# Substitutions in a minibinder against an MdcG domain protein

The target was the phosphoribosyl-dephospho-CoA transferase MdcG domain-containing protein from Phascolarctobacterium succinatutens.

Target sequence: MDKTQLKRHNLVFISKQGKDKIWSDISPRYDGESKHLAEEVLQGSVDIPGFMRRNDAENTEGIAIGFVHHKRIDGNRIRIGAFTAADDIVTIMTPYEVLTRRAFAFTTRNRCMQIVRQLYELADVFDLQIGVLGSAALELITGLPYT

Starting binder: MRDRPIELIERVPDGSLTLHVRRDGPGLIRVFRVEIPPPDDPHEVVVVEIIIPNDPESREKVARFFERLVERLERSA

The predicted pose of the binder on its target:
């Protein structure tokens, strides 16, 4: 796996086997509603990608990734830190691929998505390649209300 | 010289536009953040990234891009 694939903020799609291994490892750390949300991320019907975390040369536990649920508990989102094997990675999507590979049409459901639509249209007008990161990227790919 | 973010804050009707600029190899990476909090969710931000050559023409193009974005956001507020 080359350095551009390991770049922070890339979206990382993990196989079902990979997600099952992660869930088995992390599930004892959660309880109550937090566990239900973590389970929805890793075991739910929507294939939610992870995101690449900082990977340095001293990390021997595998490839560092994270997940986040779109719902908040007491104002905070549930975040999952995990490690995965390269063989469990199905695909990696850069921030610049998000607007070209988006699974869902732009909406006007909130101000964030209106801004994303304007950015997309203006990027085309100005012939600029733009990368979309974070909550907006996750929403464009999953259709879930991350923004 | 160390790469340091430069923050540029420009107000729009319902939030602010914050721009971060840093070097990335042979070109200038601009990490652009549009921090427009919805009225009932102050934690929502739109984060984008643009990589351009570090020359006056490319920098001007990005400047015009963001000026147009601000204009559109002001009209739609």
């Amino acid at each position: 796996m080359d350095k551009t694939q390991l770049k922070r903020h890339n979206l990382v799609f993990i196989s079902k086997q990979g997600k099952d291994k992660i869930w088995s490892d992390i599930s004892p750390r959660y309880d109550g509603e937090s566990k239900h949300l973590a389970e929805e991320v890793l075991q739910g019907s929507v294939d939610i990608p992870g995101f690449m975390r900082r990977n340095d040369a001293e990390n021997t536990e595998g490839i560092a990734i994270g997940f986040v649920h779109h719902k908040r508990i007491d104002g905070n989102r549930i975040r999952i830190g995990a490690f995965t094997a390269a063989d469990d990675i199905v695909t990696i999507m850069t921030p610049y691929e998000v607007l070209t590979r988006r699974a869902f049409a732009f909406t006007t459901r909130n101000r964030c998505m209106q801004i994303v639509r304007q950015l997309y249209e203006l990027a085309d007008v100005f012939d600029l390649q733009i990368g979309v990161l974070g909550s907006a990227a996750l929403e464009l790919i999953t259709g879930l209300p991350y923004t | 010289m160390r790469d340091r973010p430069i923050e540029l804050i420009e107000r729009v009707p319902d939030g602010s536009l914050t721009l971060h600029v840093r070097r990335d190899g042979p070109g200038l990476i601009r990490v652009f953040r549009v921090e427009i909090p919805p009225p009932d969710d102050p934690h929502e931000v739109v984060v984008v990234e643009i990589i351009i050559p570090n020359d006056p023409e490319s920098r001007e193009k990005v400047a015009r891009f963001f000026e147009r974005l601000v204009e559109r956001l002001e009209r739609s507020a």

All structures and effects on binding described here were computational predictions, not measurements.

## I36E and V47I

The variant with I to E at position 36 and V to I at position 47 was predicted to lose affinity relative to the starting design. Binder I36 had rested against I115 in a target helix, whereas the charged E36 found no lasting partner. I47 kept the backbone hydrogen bonding and side-chain contact with target L133. The lost hydrophobic contact was a plausible cause, but the substitutions were not separated, and neither was kept.

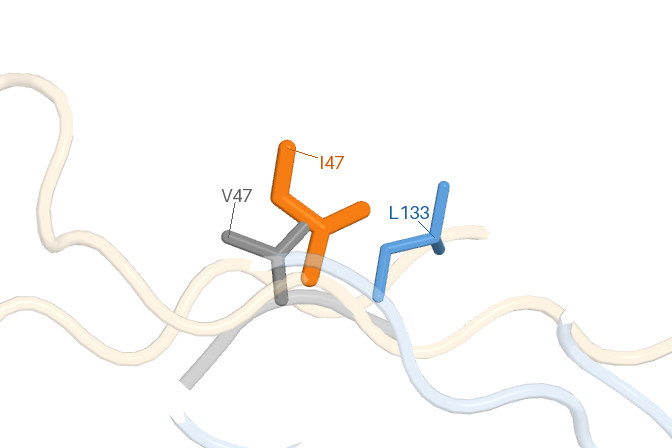
V47I beside target L133, with the old side chain in gray, the new one in orange and target residues in blue. Only one of the repeated predictions is pictured each time, with dashes for its possible hydrogen bonds; only those that persist from model to model count as bonds in the text.

## P38M

P to M at position 38 gave a better predicted binder. The proline, in a binder loop, had made no consistent contact, while the longer, flexible methionine reached target T147. Binder V46 also moved away from target I115 and V116 and met A136. The added reach probably helped, and this variant became the best design so far.

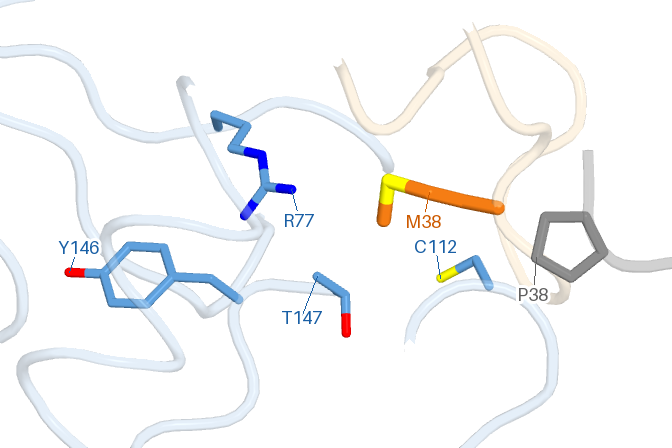
P38M near target R77, C112, Y146 and T147, with the old binder superimposed on the new pose.

## E44R and I50T

With E to R at position 44 and I to T at position 50, predicted binding deteriorated relative to the best design so far. Binder loop residue E44 had formed salt bridges with target R72 and R77; the positively charged R44 lost these and lay against target C112. In the binder's fourth strand, T50 retained contact with target I130 and added a hydrogen bond to the Q129 backbone. Either the charge reversal or the more polar strand could have been responsible, and both were dropped.

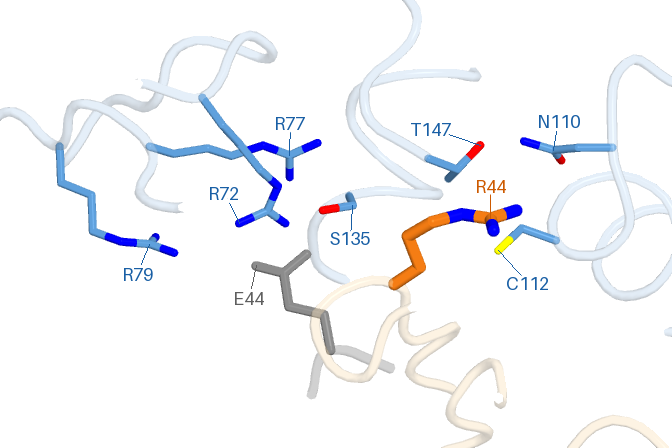
E44R among target R72, R77, C112 and neighboring residues.

## L69F

The variant with L to F at position 69 was predicted to keep about the same affinity. In the binder helix, L69 had touched target L119 and L122, whereas F69 touched I115 and L119. One hydrophobic contact was apparently traded for another, and L69 was retained.

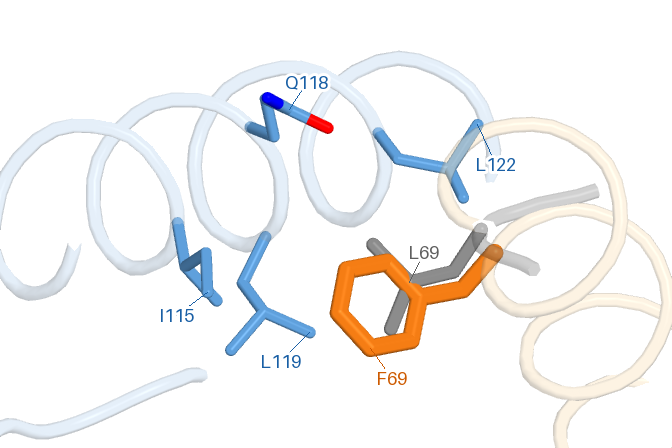
L69F facing target I115, Q118, L119 and L122.

## D24R and I50A

D to R at position 24 with I to A at position 50 gave a far worse predicted binder. D24, in the binder's second strand, had lacked a stable partner, and R24 placed a positive charge near target K7. A50 still touched target I130, but offered much less nonpolar surface. Repulsion and poorer filling may both have contributed, and the pair was discarded.

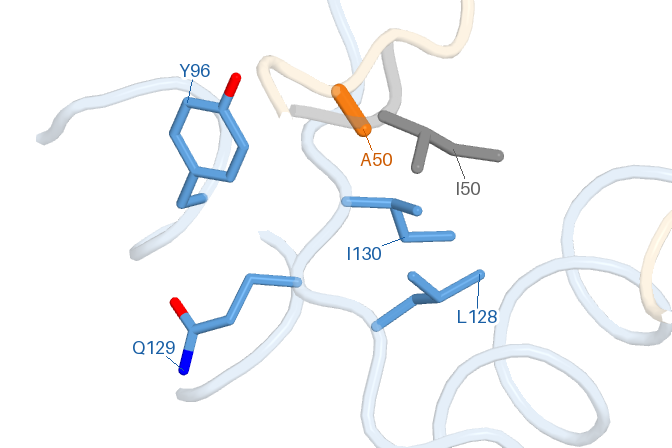
I50A with target Y96, L128, Q129 and I130.

## V46L

For V to L at position 46, predicted binding deteriorated. V46, in the binder's fourth strand, had sat against target C112, A136 and T147; L46 kept C112 but otherwise faced I115 and V116. Binder M38 also lost target T147, and binder D41 lost its salt bridge to target R72. The larger side chain seemed to disturb the adjacent loop, and V46 stayed.

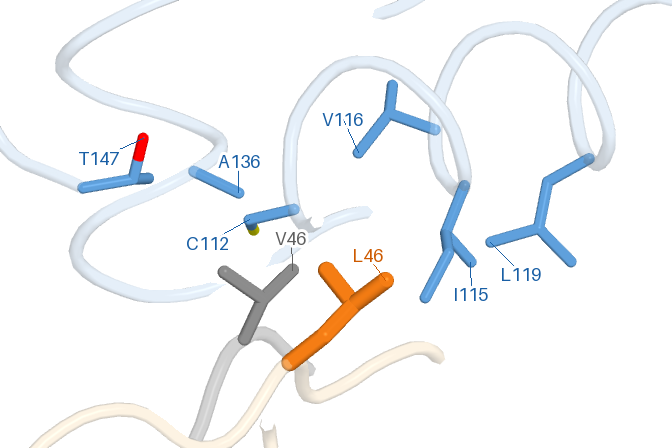
V46L among target C112, I115, V116, A136 and T147.

## V48I and I50V

The variant with V to I at position 48 and I to V at position 50 was predicted to lose much of its affinity. Binder residue 48 still met target V116, L119 and I130, and residue 50 still met I130, so the contacts did not explain the result. This strand may have needed an exact fit that adding one methyl group and removing another upset. Neither substitution was kept.

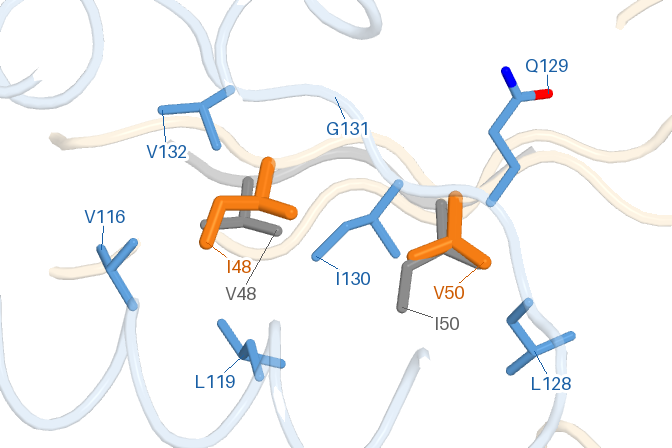
V48I and I50V near target V116, L119, L128 and I130.

## E44L

E to L at position 44 gave a far worse predicted binder. L44 leaned against target R111 and C112 instead of pairing with R72 and R77, and the salt bridge from binder D41 to target R72 also disappeared. Together with the earlier arginine variant, this suggested that the loop needed a negative charge here. E44 was retained.

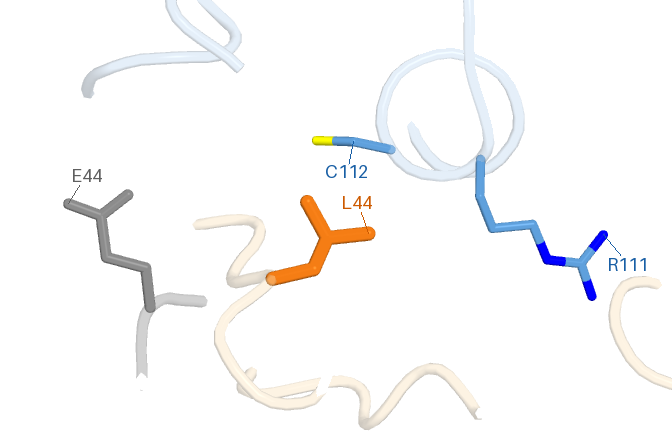
E44L beside target R111 and C112, with the old binder superimposed on the new pose.

## V48S and F65V

With V to S at position 48 and F to V at position 65, predicted binding deteriorated. The small, polar S48 only grazed target C112 and V116. In the binder helix, F65 had spanned target L119, L122, A123, F126 and L128, of which V65 reached only L122 and F126. The binder settled in a different position, perhaps because both substitutions removed hydrophobic bulk, and the variant was dropped.

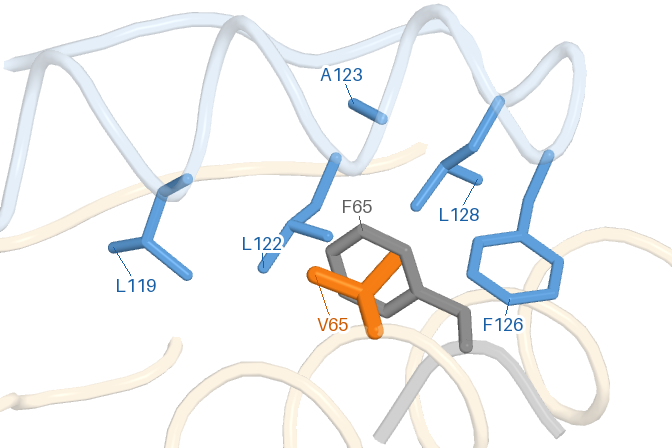
F65V facing target L119, L122, A123, F126 and L128.

## I50T

The variant with only I to T at position 50 was predicted to lose much of its affinity. T50 again touched target I130 and hydrogen bonded to the Q129 backbone, but that bond apparently could not compensate for a smaller, more polar side chain at a hydrophobic site. The contacts did not explain why the loss had been milder alongside E44R. I50 stayed.

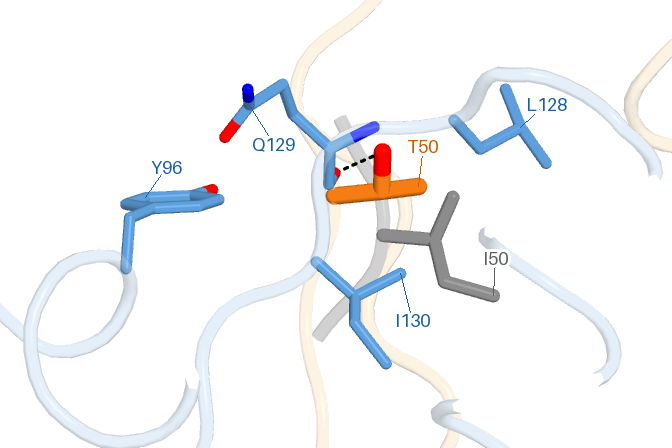
I50T with target Y96, L128, Q129 and I130.

## V47I

V to I at position 47, alone, gave essentially no change in predicted binding. Backbone hydrogen bonding and side-chain contact with target L133 both persisted. This pointed to I36E as the likelier cause of the first variant's loss, although that variant had lacked M38. V47 was retained.

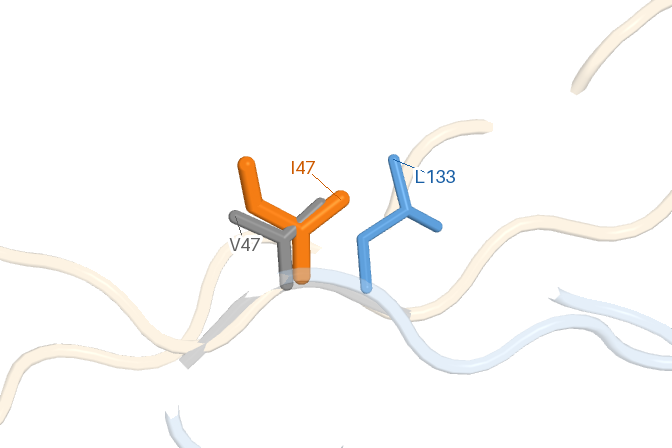
V47I beside target L133.

## I51N and F65M

For I to N at position 51 with F to M at position 65, predicted binding deteriorated. Binder I51 had lain against target Y96 and formed backbone hydrogen bonding with Q129, whereas N51 merely brushed Q129. M65 kept target L122, F126 and L128 and reached I130, but lost L119 and A123. A loosened strand end and the missing aromatic ring were both possible causes, and neither substitution was kept.

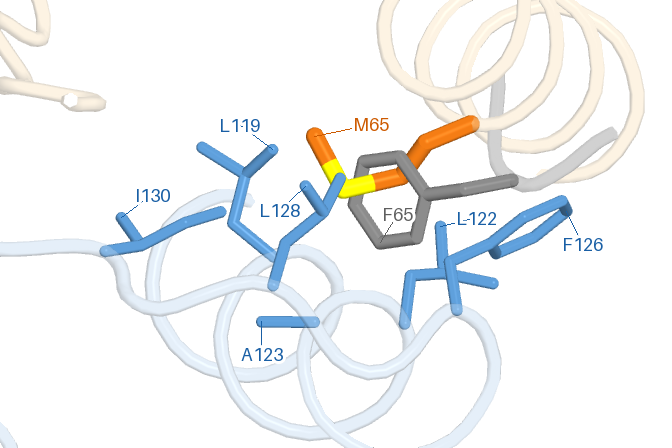
F65M near target L119, L122, A123, F126, L128 and I130.

## V48T and A77S

The variant with V to T at position 48 and A to S at position 77 was predicted to lose much of its affinity. Binder T48 kept target L119 but lost V116 and I130. The binder's last residue only skimmed target R111 as either alanine or serine. A hydroxyl group at the hydrophobic site around position 48 was therefore the likelier cause, though it was not tested alone. The pair was discarded.

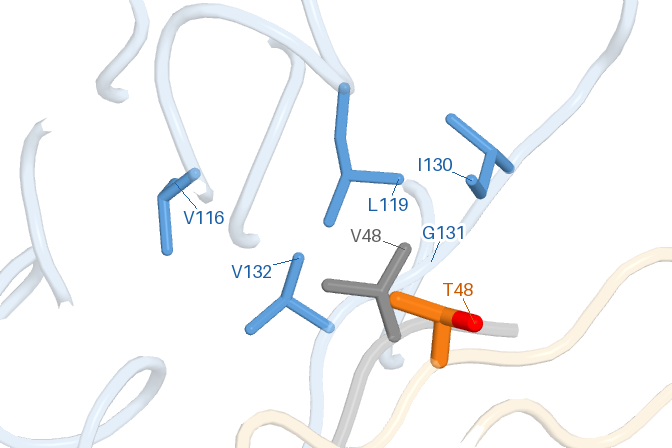
V48T among target V116, L119 and I130.

## F65M and R68E

F to M at position 65 with R to E at position 68 gave a worse predicted binder. M65 preserved the phenylalanine's partners and added target I130, while E68, in the same helix, still lay against target L122 and F126. However, the binder changed position, and its M38 and D41 lost their links to target T147 and R72, respectively. That rearrangement may have outweighed the retained helix contacts, and the variant was dropped.

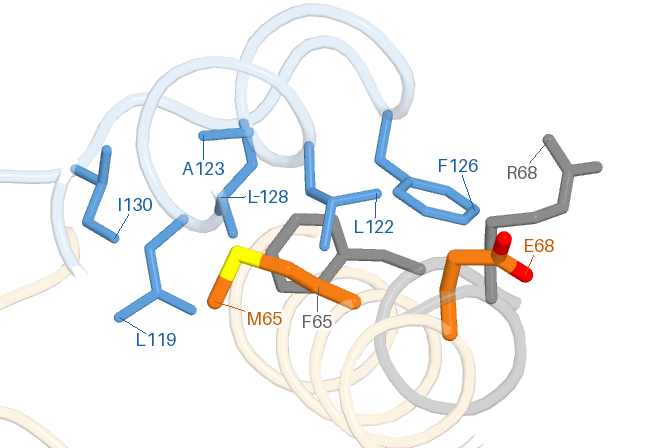
F65M and R68E near target L119, L122, F126, L128 and I130.

## G15I and R68E

With G to I at position 15 and R to E at position 68, predicted binding improved. G15, in the binder's second strand, had made no regular contact, and I15 lightly touched target R111 and I115. E68 kept target L122 but lost F126. Binder I50 and P53 gained contact with target L128, while binder F65 lost L119 and A123.

These contacts did not clearly explain the gain. Isoleucine suits a strand better than glycine and may have steadied the binder, but neither substitution was tested alone. Both were carried into the best design so far.

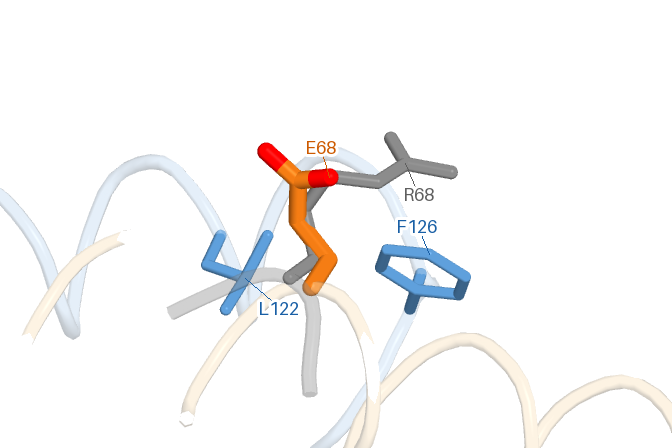
R68E beside target L122 and F126.

## G27L

The variant with G to L at position 27 was predicted to lose much of its affinity. Neither residue, in the binder's third strand, engaged the target, yet the binder moved, and its V34 lost target L119 while M38 lost T147. The effect was presumably indirect, since glycine permits backbone shapes that leucine disfavors. G27 was retained.

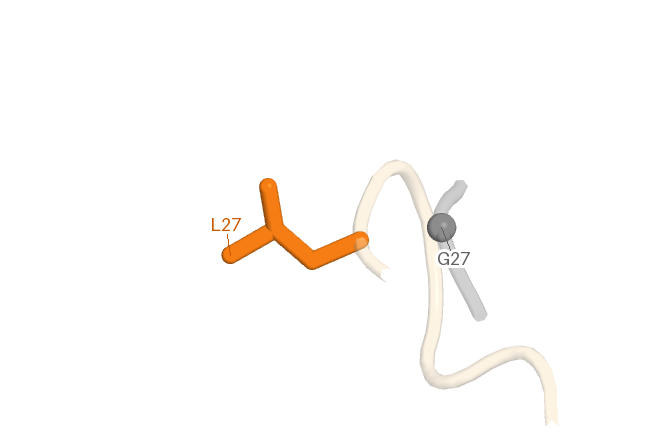
G27L, with the old binder superimposed on the new pose and no target residue close enough to be drawn.

## Final design

The best design overall carried G15I, P38M and R68E. It was predicted to bind far better than the starting design, with a confidently modelled interface.

Final binder: MRDRPIELIERVPDISLTLHVRRDGPGLIRVFRVEIPMPDDPHEVVVVEIIIPNDPESREKVARFFEELVERLERSA

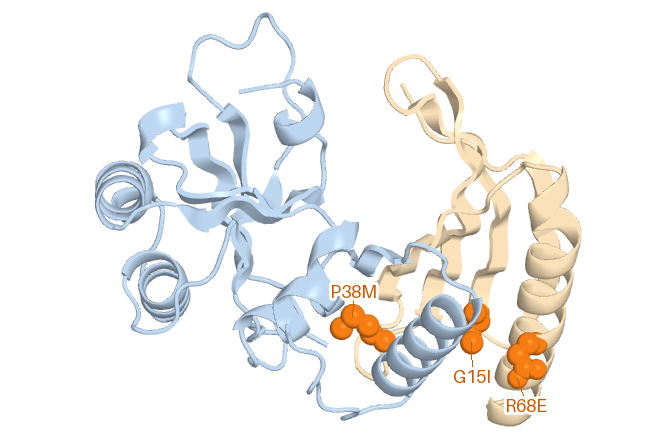
The final complex, with the target in pale blue, the binder in pale orange and side chains that differ from the start as orange spheres.

## What the predictions favored

The predictions favored a binder strand pairing through the backbones of V47, E49 and I51 with target L133, G131 and Q129. Its hydrophobic side chains appeared to need a close fit: V46 against target C112 and A136, V48 against V116, L119 and I130, and I50 against L128 and I130. Position 47 accepted valine or isoleucine.

In the neighboring binder loop, an acidic E44 facing target R72 and R77 was favored, as was M38 reaching target T147. Nonpolar I36 covered target C112 and I115, and the binder helix set the aromatic F65 against target L122, F126 and L128. Position 69 accepted leucine or phenylalanine, and I15 and E68 were supported only as a pair.

The single substitutions argued against removing the charge at binder position 44, enlarging V46, making position 50 smaller and polar, or replacing G27 with a bulky residue. Less directly, the paired substitutions argued against polar residues at binder positions 36, 48 and 51, losing the ring at 65, and placing a positive charge near target K7.